# A nanobody against archaeal 50S ribosomal protein L22

Target, ribosomal protein L22: MALQTEPHQAKAVGKNLRVSWKDSTEIGRFIKGDEVEKAKNKLERVIEKKLPVPMTKFDSGAGHKSGKGPGKYPVKSAEKMLELVEQAESNAENEGLNRNALKIENVVTNQGPSIRTPKRHRGREIKSSHVKLVVEQK

Starting nanobody, numbered sequentially: QVQLVQSGGGLVQAGGSLRLSCAASVRNKRGVALGWYRQAPGKQRELVADIGYYGSTDYADSGKGRFTISRDNAKNTVYLQMNRLKPEDTAVYYCHAIDKRYNEPLAWGQGTQVTVSS

Here is the predicted structure of the unmutated complex.
């Protein structure tokens, strides 16, 4: 299915978010398919560092630890994703959808442009990502 | 500045129930976890339970299965339902607010005595 929204869907878009694109991608996979309320709860637990996000797509080298695979707490990315979930939920409600019946249908992330800080050139880049989050009434 | 106002508590026989309440005045409700610690005589203050704005909960083992924490976000009030109380639950119970991101304490309530008689 394309990223276009259907009548029973709504979306939120974040452009140039000051968060890691790779972390946002992993978080998107982590919450896809969840009911919106469950997604918000899981993101809250990530922010509290009580629930790690599996980093299976971009960080394969971290899997040698005991404890069943690598996990990280991408707190800033989780905070931004939580804001997007809330915005998509609000947009769905404004379009007449039942907020209690929403699921995360899709999360699309793209790498945004990077810029360097004016005073520092060595590896100091301001990262950005673009995130589109679609919720669907089921 | 965060202020926490507690209510509830008192004397109850073993096996009984109590419900504690704590109303919080916080600017950033979403970023704050609320809950309870308790301190029995001669013991250190210990976590009982806490809950985030989006329902992330943690319970200490001592009250697990007997205590239920809940939060009314419209009133910014947290509740602790304590069932099947034991004399070992006797303590001063303190409402507690934590900045969720940094795990930093923001405030404590005034304390509420809970006494469980055998």
């Amino acid at each position: 299915m394309a990223l276009q929204t259907e009548p029973h869907q709504a979306k939120a878009v974040g452009k140039n978010l000051r968060v890691s694109w790779k972390d946002s991608t992993e978080i998107g996979r982590f919450i896809k398919g969840d009911e919106v309320e469950k997604a918000k709860n899981k993101l809250e637990r990530v922010i509290e560092k009580k629930l790690p996000v599996p980093m299976t797509k971009f960080d394969s080298g971290a899997g040698h630890k005991s404890g069943k695979g690598p996990g990280k707490y991408p707190v800033k990315s989780a905070e931004k994703m939580l804001e997007l979930v809330e915005q998509a939920e609000s947009n769905a409600e404004n379009e007449g959808l039942n907020r209690n019946a929403l699921k995360i249908e899709n999360v699309v992330t793209n790498q945004g442009p990077s810029i360097r800080t004016p005073k520092r050139h060595r590896g100091r880049e301001i990262k950005s990502s673009h995130v589109k989050l679609v919720v669907e009434q089921k | 500045q965060v202020q926490l106002v507690q209510s509830g508590g008192g004397l109850v026989q073993a096996g009984g129930s109590l419900r504690l309440s704590c109303a919080a005045s916080v600017r950033n409700k979403r970023g704050v976890a609320l809950g309870w610690y308790r301190q029995a005589p001669g013991k250190q203050r210990e976590l009982v339970a806490d809950i985030g704005y989006y329902g992330s909960t943690d319970y200490a083992d001592s009250g697990k299965g007997r205590f239920t924490i809940s939060r009314d976000n419209a009133k910014n009030t947290v509740y602790l339902q304590m069932n099947r109380l034991k004399p070992e639950d006797t303590a001063v119970y303190y409402c507690h607010a934590i900045d969720k991101r940094y795990n930093e304490p923001l405030a404590w309530g005034q304390g509420t005595q809970v006494t469980v008689s055998s």

The site lay mainly on two helical stretches of the target, Lys40 to Glu48 and Val75 to Glu86, plus loop residues Lys49 and Lys50. It was highly charged, with hydrophobic side chains at Ile47, Val75 and Leu82. The nanobody met it through CDR2, with further contacts from CDR1 and CDR3.

All structures and changes in binding were computed, not measured. Each variant was built on the incumbent, the best design up to that point, and compared with it.

## 1. Tyr54 to Trp, Arg101 to Asp

These mutations were predicted to weaken binding greatly, and the starting design stayed. No reliable complex emerged. In CDR2, Tyr54 had rested against target Lys40, Glu44, Leu82 and Glu86, hydrogen-bonding to the last. In CDR3, Arg101 had formed a salt bridge with target Glu79. Trp lacks the hydroxyl and Asp reverses the charge, so either could have been responsible.

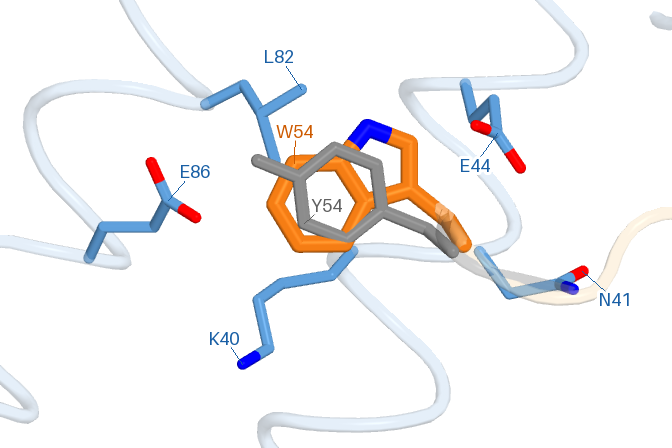
Tyr54 to Trp, overlaid on the earlier pose near target Lys40, Glu44, Leu82 and Glu86, with the old side chain gray, the new one orange and target residues blue. Here and below, any dashes link polar atoms that lie close in one sampled model; the text follows the consensus of the predictions, so the two can differ.

## 2. Ala33 to Val, Gly55 to Asn, Asp58 to Thr

Against the incumbent, this variant won on predicted affinity and was carried forward. Val33 in CDR1 only grazed target Glu48, as Ala had. Asn55 kept glycine's backbone hydrogen bonds to target Asn41 and Glu44. Thr58 traded salt bridges with target Arg45 and Lys50 for a hydrogen bond to Lys50. These contacts did not explain the gain.

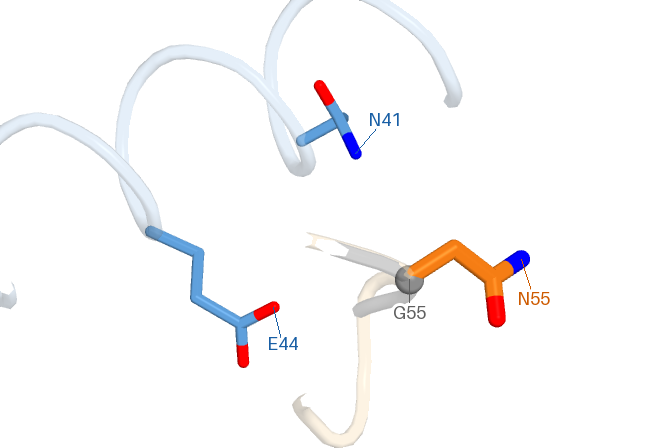
Gly55 to Asn beside target Asn41 and Glu44.

## 3. Val33 to His, Gly52 to Ala, Tyr54 to Lys

Modelled affinity worsened sharply, and the incumbent stood. The variant could not be placed with confidence. Val33 and Gly52 had made only glancing contact near target Glu48, where larger side chains may have crowded the interface. Lys54 offered a charge suited to the nearby glutamates but gave up the ring that had covered target Leu82.

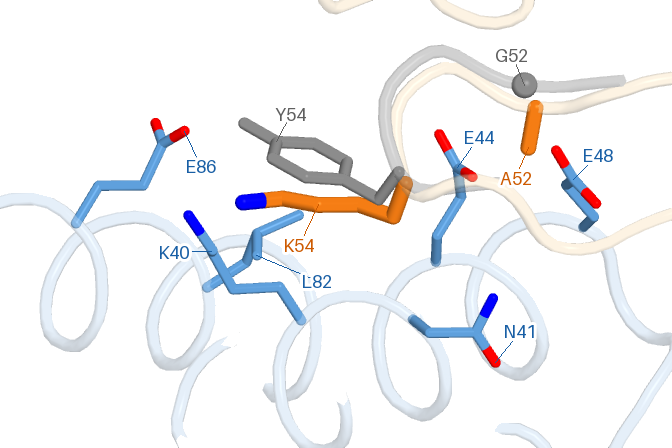
Tyr54 to Lys and Gly52 to Ala, overlaid on the earlier pose near target Glu44, Glu48, Leu82 and Glu86.

## 4. Arg30 to Lys, Tyr54 to Asp

After these mutations, expected affinity was far lower, and both were dropped. No dependable pose was found. Lys preserved the charge with which CDR1's Arg30 had paired with target Glu86. Asp54 seemed the harsher change, replacing an aromatic ring with an acid between target Glu44 and Glu86, though it was not tested alone.

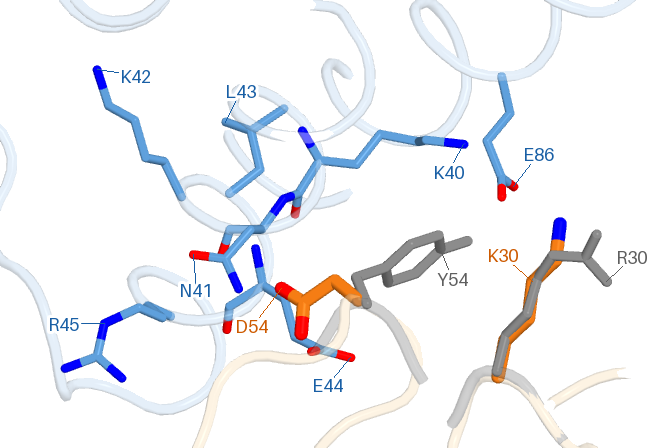
Tyr54 to Asp and Arg30 to Lys, overlaid on the earlier pose near target Lys40, Glu44 and Glu86.

## 5. Thr57 to Asp, Thr58 to Asp

The pair gave a better predicted binder, which became the incumbent. Asp57 kept the backbone hydrogen bond to target Arg45 and added a salt bridge to it. Asp58, the original residue restored, lay against target Lys50 without threonine's hydrogen bond.

Nearby, binder Asn55 gained a backbone hydrogen bond to target Arg45. Binder Ser56 lost its bond to that arginine but gained bonds to target Glu44 and Lys50. Acids plausibly suited this basic edge of the site, although their separate contributions were unresolved.

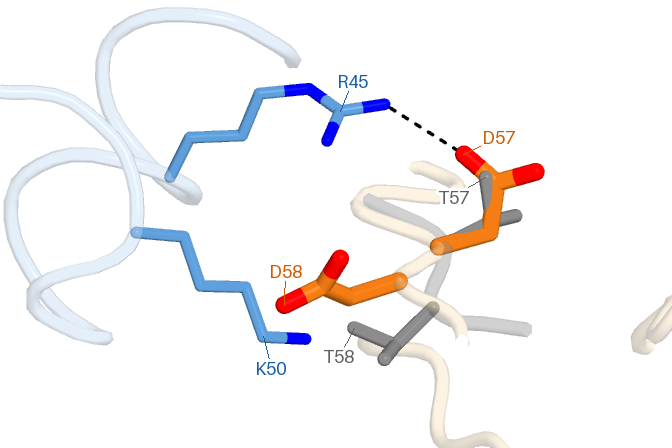
Thr57 to Asp and Thr58 to Asp beside target Arg45 and Lys50.

## 6. Arg30 to Ile, Ile98 to Leu

These mutations were predicted to strengthen binding, and both were kept. Arg30 had touched target Leu82 and formed a salt bridge with Glu86. Ile30 gave up the bridge and nestled against target Ile47 and Leu82. Leu98 in CDR3, like Ile before it, made no lasting contact, while binder Arg101 gained packing against target Ile47 and a backbone hydrogen bond to Lys49.

Covering the hydrophobic patch may have been worth more than an exposed ion pair, but an indirect effect of Leu98 remained possible.

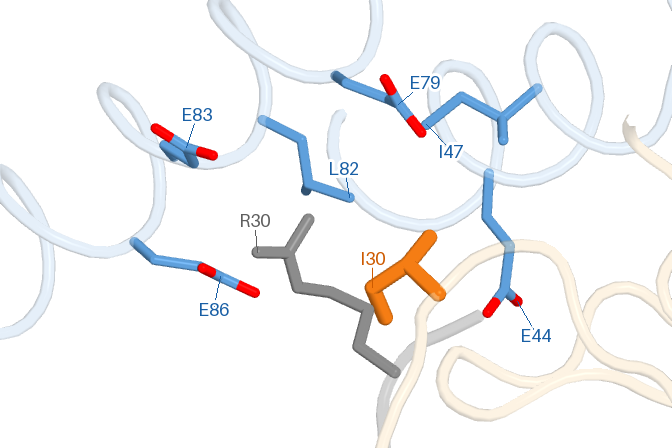
Arg30 to Ile among target Ile47, Leu82 and Glu86.

## 7. Ile30 to Leu, Tyr54 to His

This variant lost to the incumbent on modelled affinity and was set aside. Leu30 still covered target Ile47 and Leu82 and also reached Glu79. His54 retained tyrosine's hydrogen bonds and most of its packing, but no longer packed against target Glu86. Binder Asn55 gained a backbone bond to target Glu44. The smaller ring may have filled its place less well, though the contacts changed too little to settle the cause.

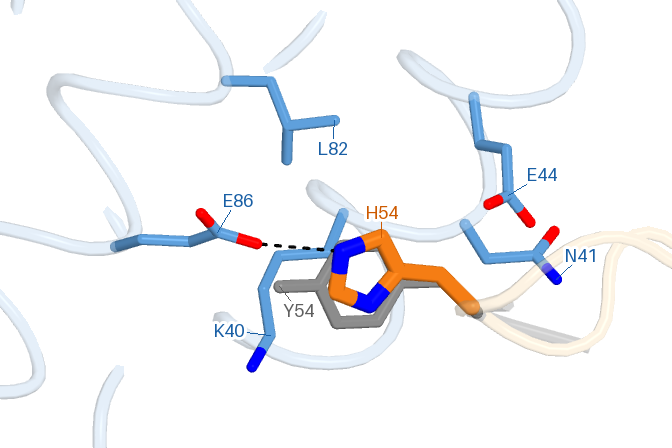
Tyr54 to His beside target Lys40, Glu44, Leu82 and Glu86.

## 8. Ile30 to Leu, Tyr54 to Asn, Ser56 to Gly

Predicted affinity fell steeply, leaving the incumbent in place. No credible complex was obtained. Ser56 had sat against target Glu44 and Arg45, hydrogen-bonding to Glu44 and Glu48. Gly removed its hydroxyl while Asn54 removed the neighboring ring. Leu30 had been compatible with a bound pose in variant 7, so the CDR2 mutations were the likelier cause.

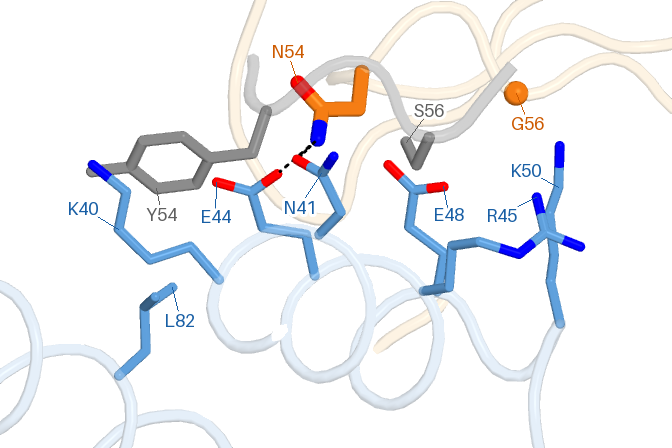
Tyr54 to Asn and Ser56 to Gly near target Glu44, Arg45, Glu48 and Leu82.

## 9. Ser56 to Asn, Asp58 to Tyr

With these mutations, computed affinity was much lower, and neither was retained. The binding geometry was uncertain. Asn can donate hydrogen bonds, but it may have been too long for serine's place by target Glu44 and Glu48. Tyr58 also put a bulky ring where a small acid had met target Lys50.

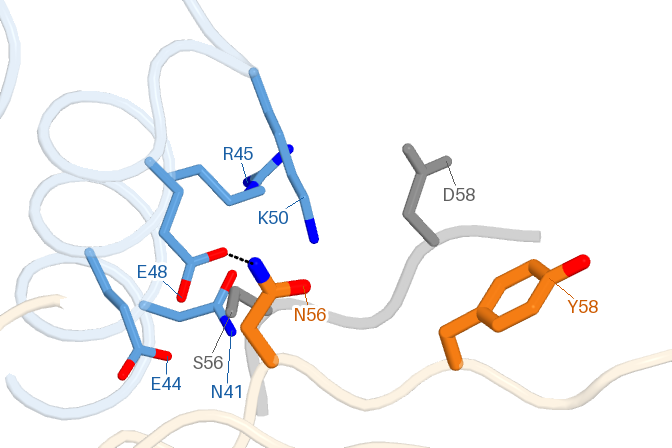
Ser56 to Asn and Asp58 to Tyr near target Glu44, Glu48 and Lys50.

## 10. Ser56 to Tyr, Lys100 to Gly, Arg101 to Phe

The result was a far worse predicted binder, and the incumbent held. No trustworthy pose remained. Tyr56 brought bulk into serine's hydrogen-bond network. In CDR3, Gly100 removed the side chain lying against target Glu48, and Phe101 could not pair with target Glu79. Any of these might have contributed.

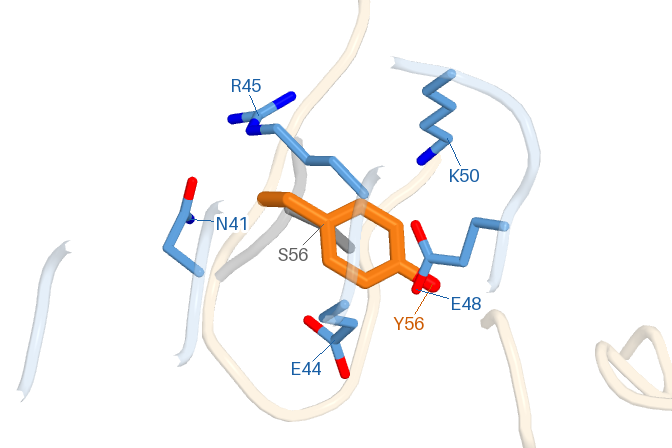
Ser56 to Tyr, overlaid on the earlier pose near target Glu44, Arg45 and Glu48.

## 11. Ile30 to Tyr, Tyr53 to Leu

These mutations left predicted binding about the same and were not adopted. Tyr30 kept the packing against target Ile47 and Leu82, extended to Glu79 and Glu83, and hydrogen-bonded to Glu83. Leu53 in CDR2 preserved the backbone bond to target Glu44, which needed no ring.

Binder Lys100 gained a hydrogen bond to the backbone of target Glu48. Binder Arg101 now packed against target Glu79 but lost its salt bridge there and its bond to Lys49. Gains and losses may have cancelled.

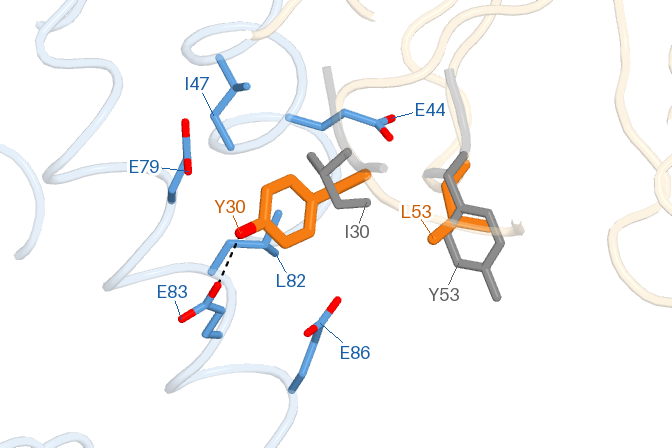
Ile30 to Tyr and Tyr53 to Leu near target Glu44, Ile47, Leu82 and Glu83.

## 12. Ser56 to Thr, Arg101 to His

Against the incumbent, this variant lost heavily on expected affinity and was discarded. It could not be positioned reliably. Thr56 kept a hydroxyl, but its added methyl may have fitted poorly against target Glu44 and Arg45. His101, shorter than Arg and mostly neutral, was probably less able to span target Ile47 and Glu79.

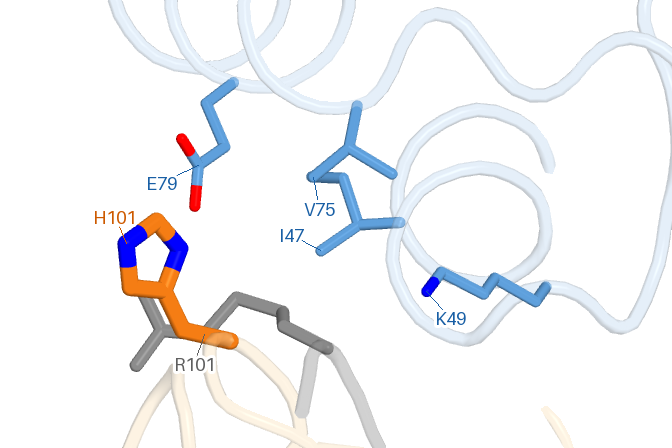
Arg101 to His, overlaid on the earlier pose near target Ile47, Lys49 and Glu79.

## 13. Tyr54 to Asn, Arg101 to Asp

Modelled affinity worsened greatly, and the incumbent remained. The model settled on no convincing complex. Asn54 offered hydrogen bonding without tyrosine's broad packing surface, while Asp101 risked repulsion from target Glu79. Both had appeared in earlier poor variants, neither in isolation.

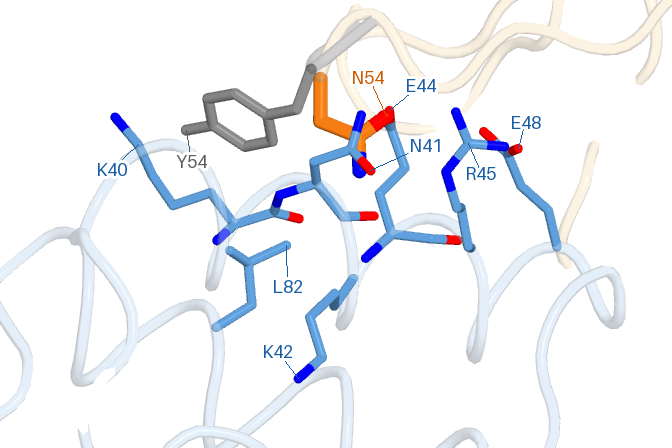
Tyr54 to Asn, overlaid on the earlier pose near target Lys40, Glu44 and Leu82.

## 14. Tyr54 to Ser, Arg101 to Tyr

After this pair, predicted affinity was far lower, so the incumbent stayed. The pose was again unresolved. Ser54 kept a hydroxyl but probably lacked the reach to target Leu82 and Glu86. Tyr101 could in principle have packed against target Ile47, but offered no positive charge to Glu79.

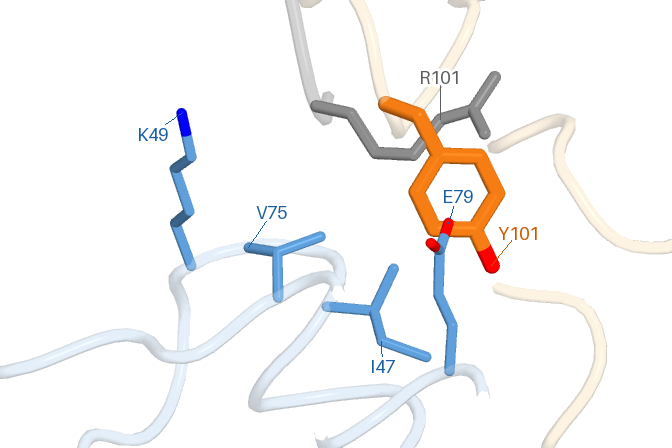
Arg101 to Tyr, overlaid on the earlier pose near target Ile47, Val75 and Glu79.

## 15. Gly31 to Thr, Tyr54 to Ser

These mutations gave a much worse computed binder and were not kept. No well-defined complex resulted. Gly31 in CDR1 had only brushed target Ile47 and Glu48, and a branched side chain may have crowded them or strained the loop. Ser54 again removed the ring, this time with Arg101 intact.

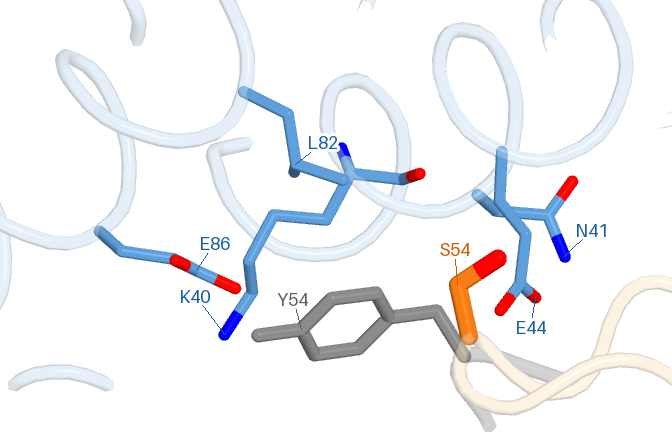
Tyr54 to Ser, overlaid on the earlier pose near target Lys40, Glu44, Leu82 and Glu86.

## The final design and the target's preferences

The best design was variant 6: QVQLVQSGGGLVQAGGSLRLSCAASVRNKIGVVLGWYRQAPGKQRELVADIGYYNSDDYADSGKGRFTISRDNAKNTVYLQMNRLKPEDTAVYYCHALDKRYNEPLAWGQGTQVTVSS

It carried Arg30 to Ile, Ala33 to Val, Gly55 to Asn, Thr57 to Asp and Ile98 to Leu. Its interface was modelled with confidence, and its predicted binding was far better than the starting design's.

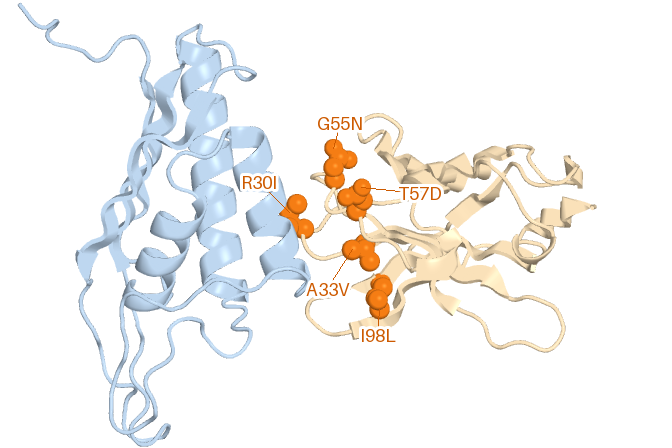
The final complex, target pale blue and binder pale orange, with side chains that differ from the start as orange spheres.

The predictions favored a CDR2 whose backbone hydrogen-bonded along target Asn41, Glu44 and Arg45. Binder Tyr54 supplied a broad ring and a hydroxyl toward target Leu82 and Glu86, and Ser56 a small donor by target Glu44 and Glu48. Binder Asp50, Asp57 and Asp58 faced target Arg45 and Lys50, although a variant with Thr58 had also fared well.

Outside CDR2, they favored a side chain at binder position 30 that covered target Ile47 and Leu82, as Ile did and Tyr could. The long, basic Arg101 spanned target Ile47 and Glu79, though its salt bridge appeared dispensable in variant 11.

The changes to avoid were replacements of binder Tyr54, Ser56 or Arg101, especially acids facing the target's glutamates. Every variant that altered one of these positions was predicted to bind worse, although each carried other mutations that could have shared the blame.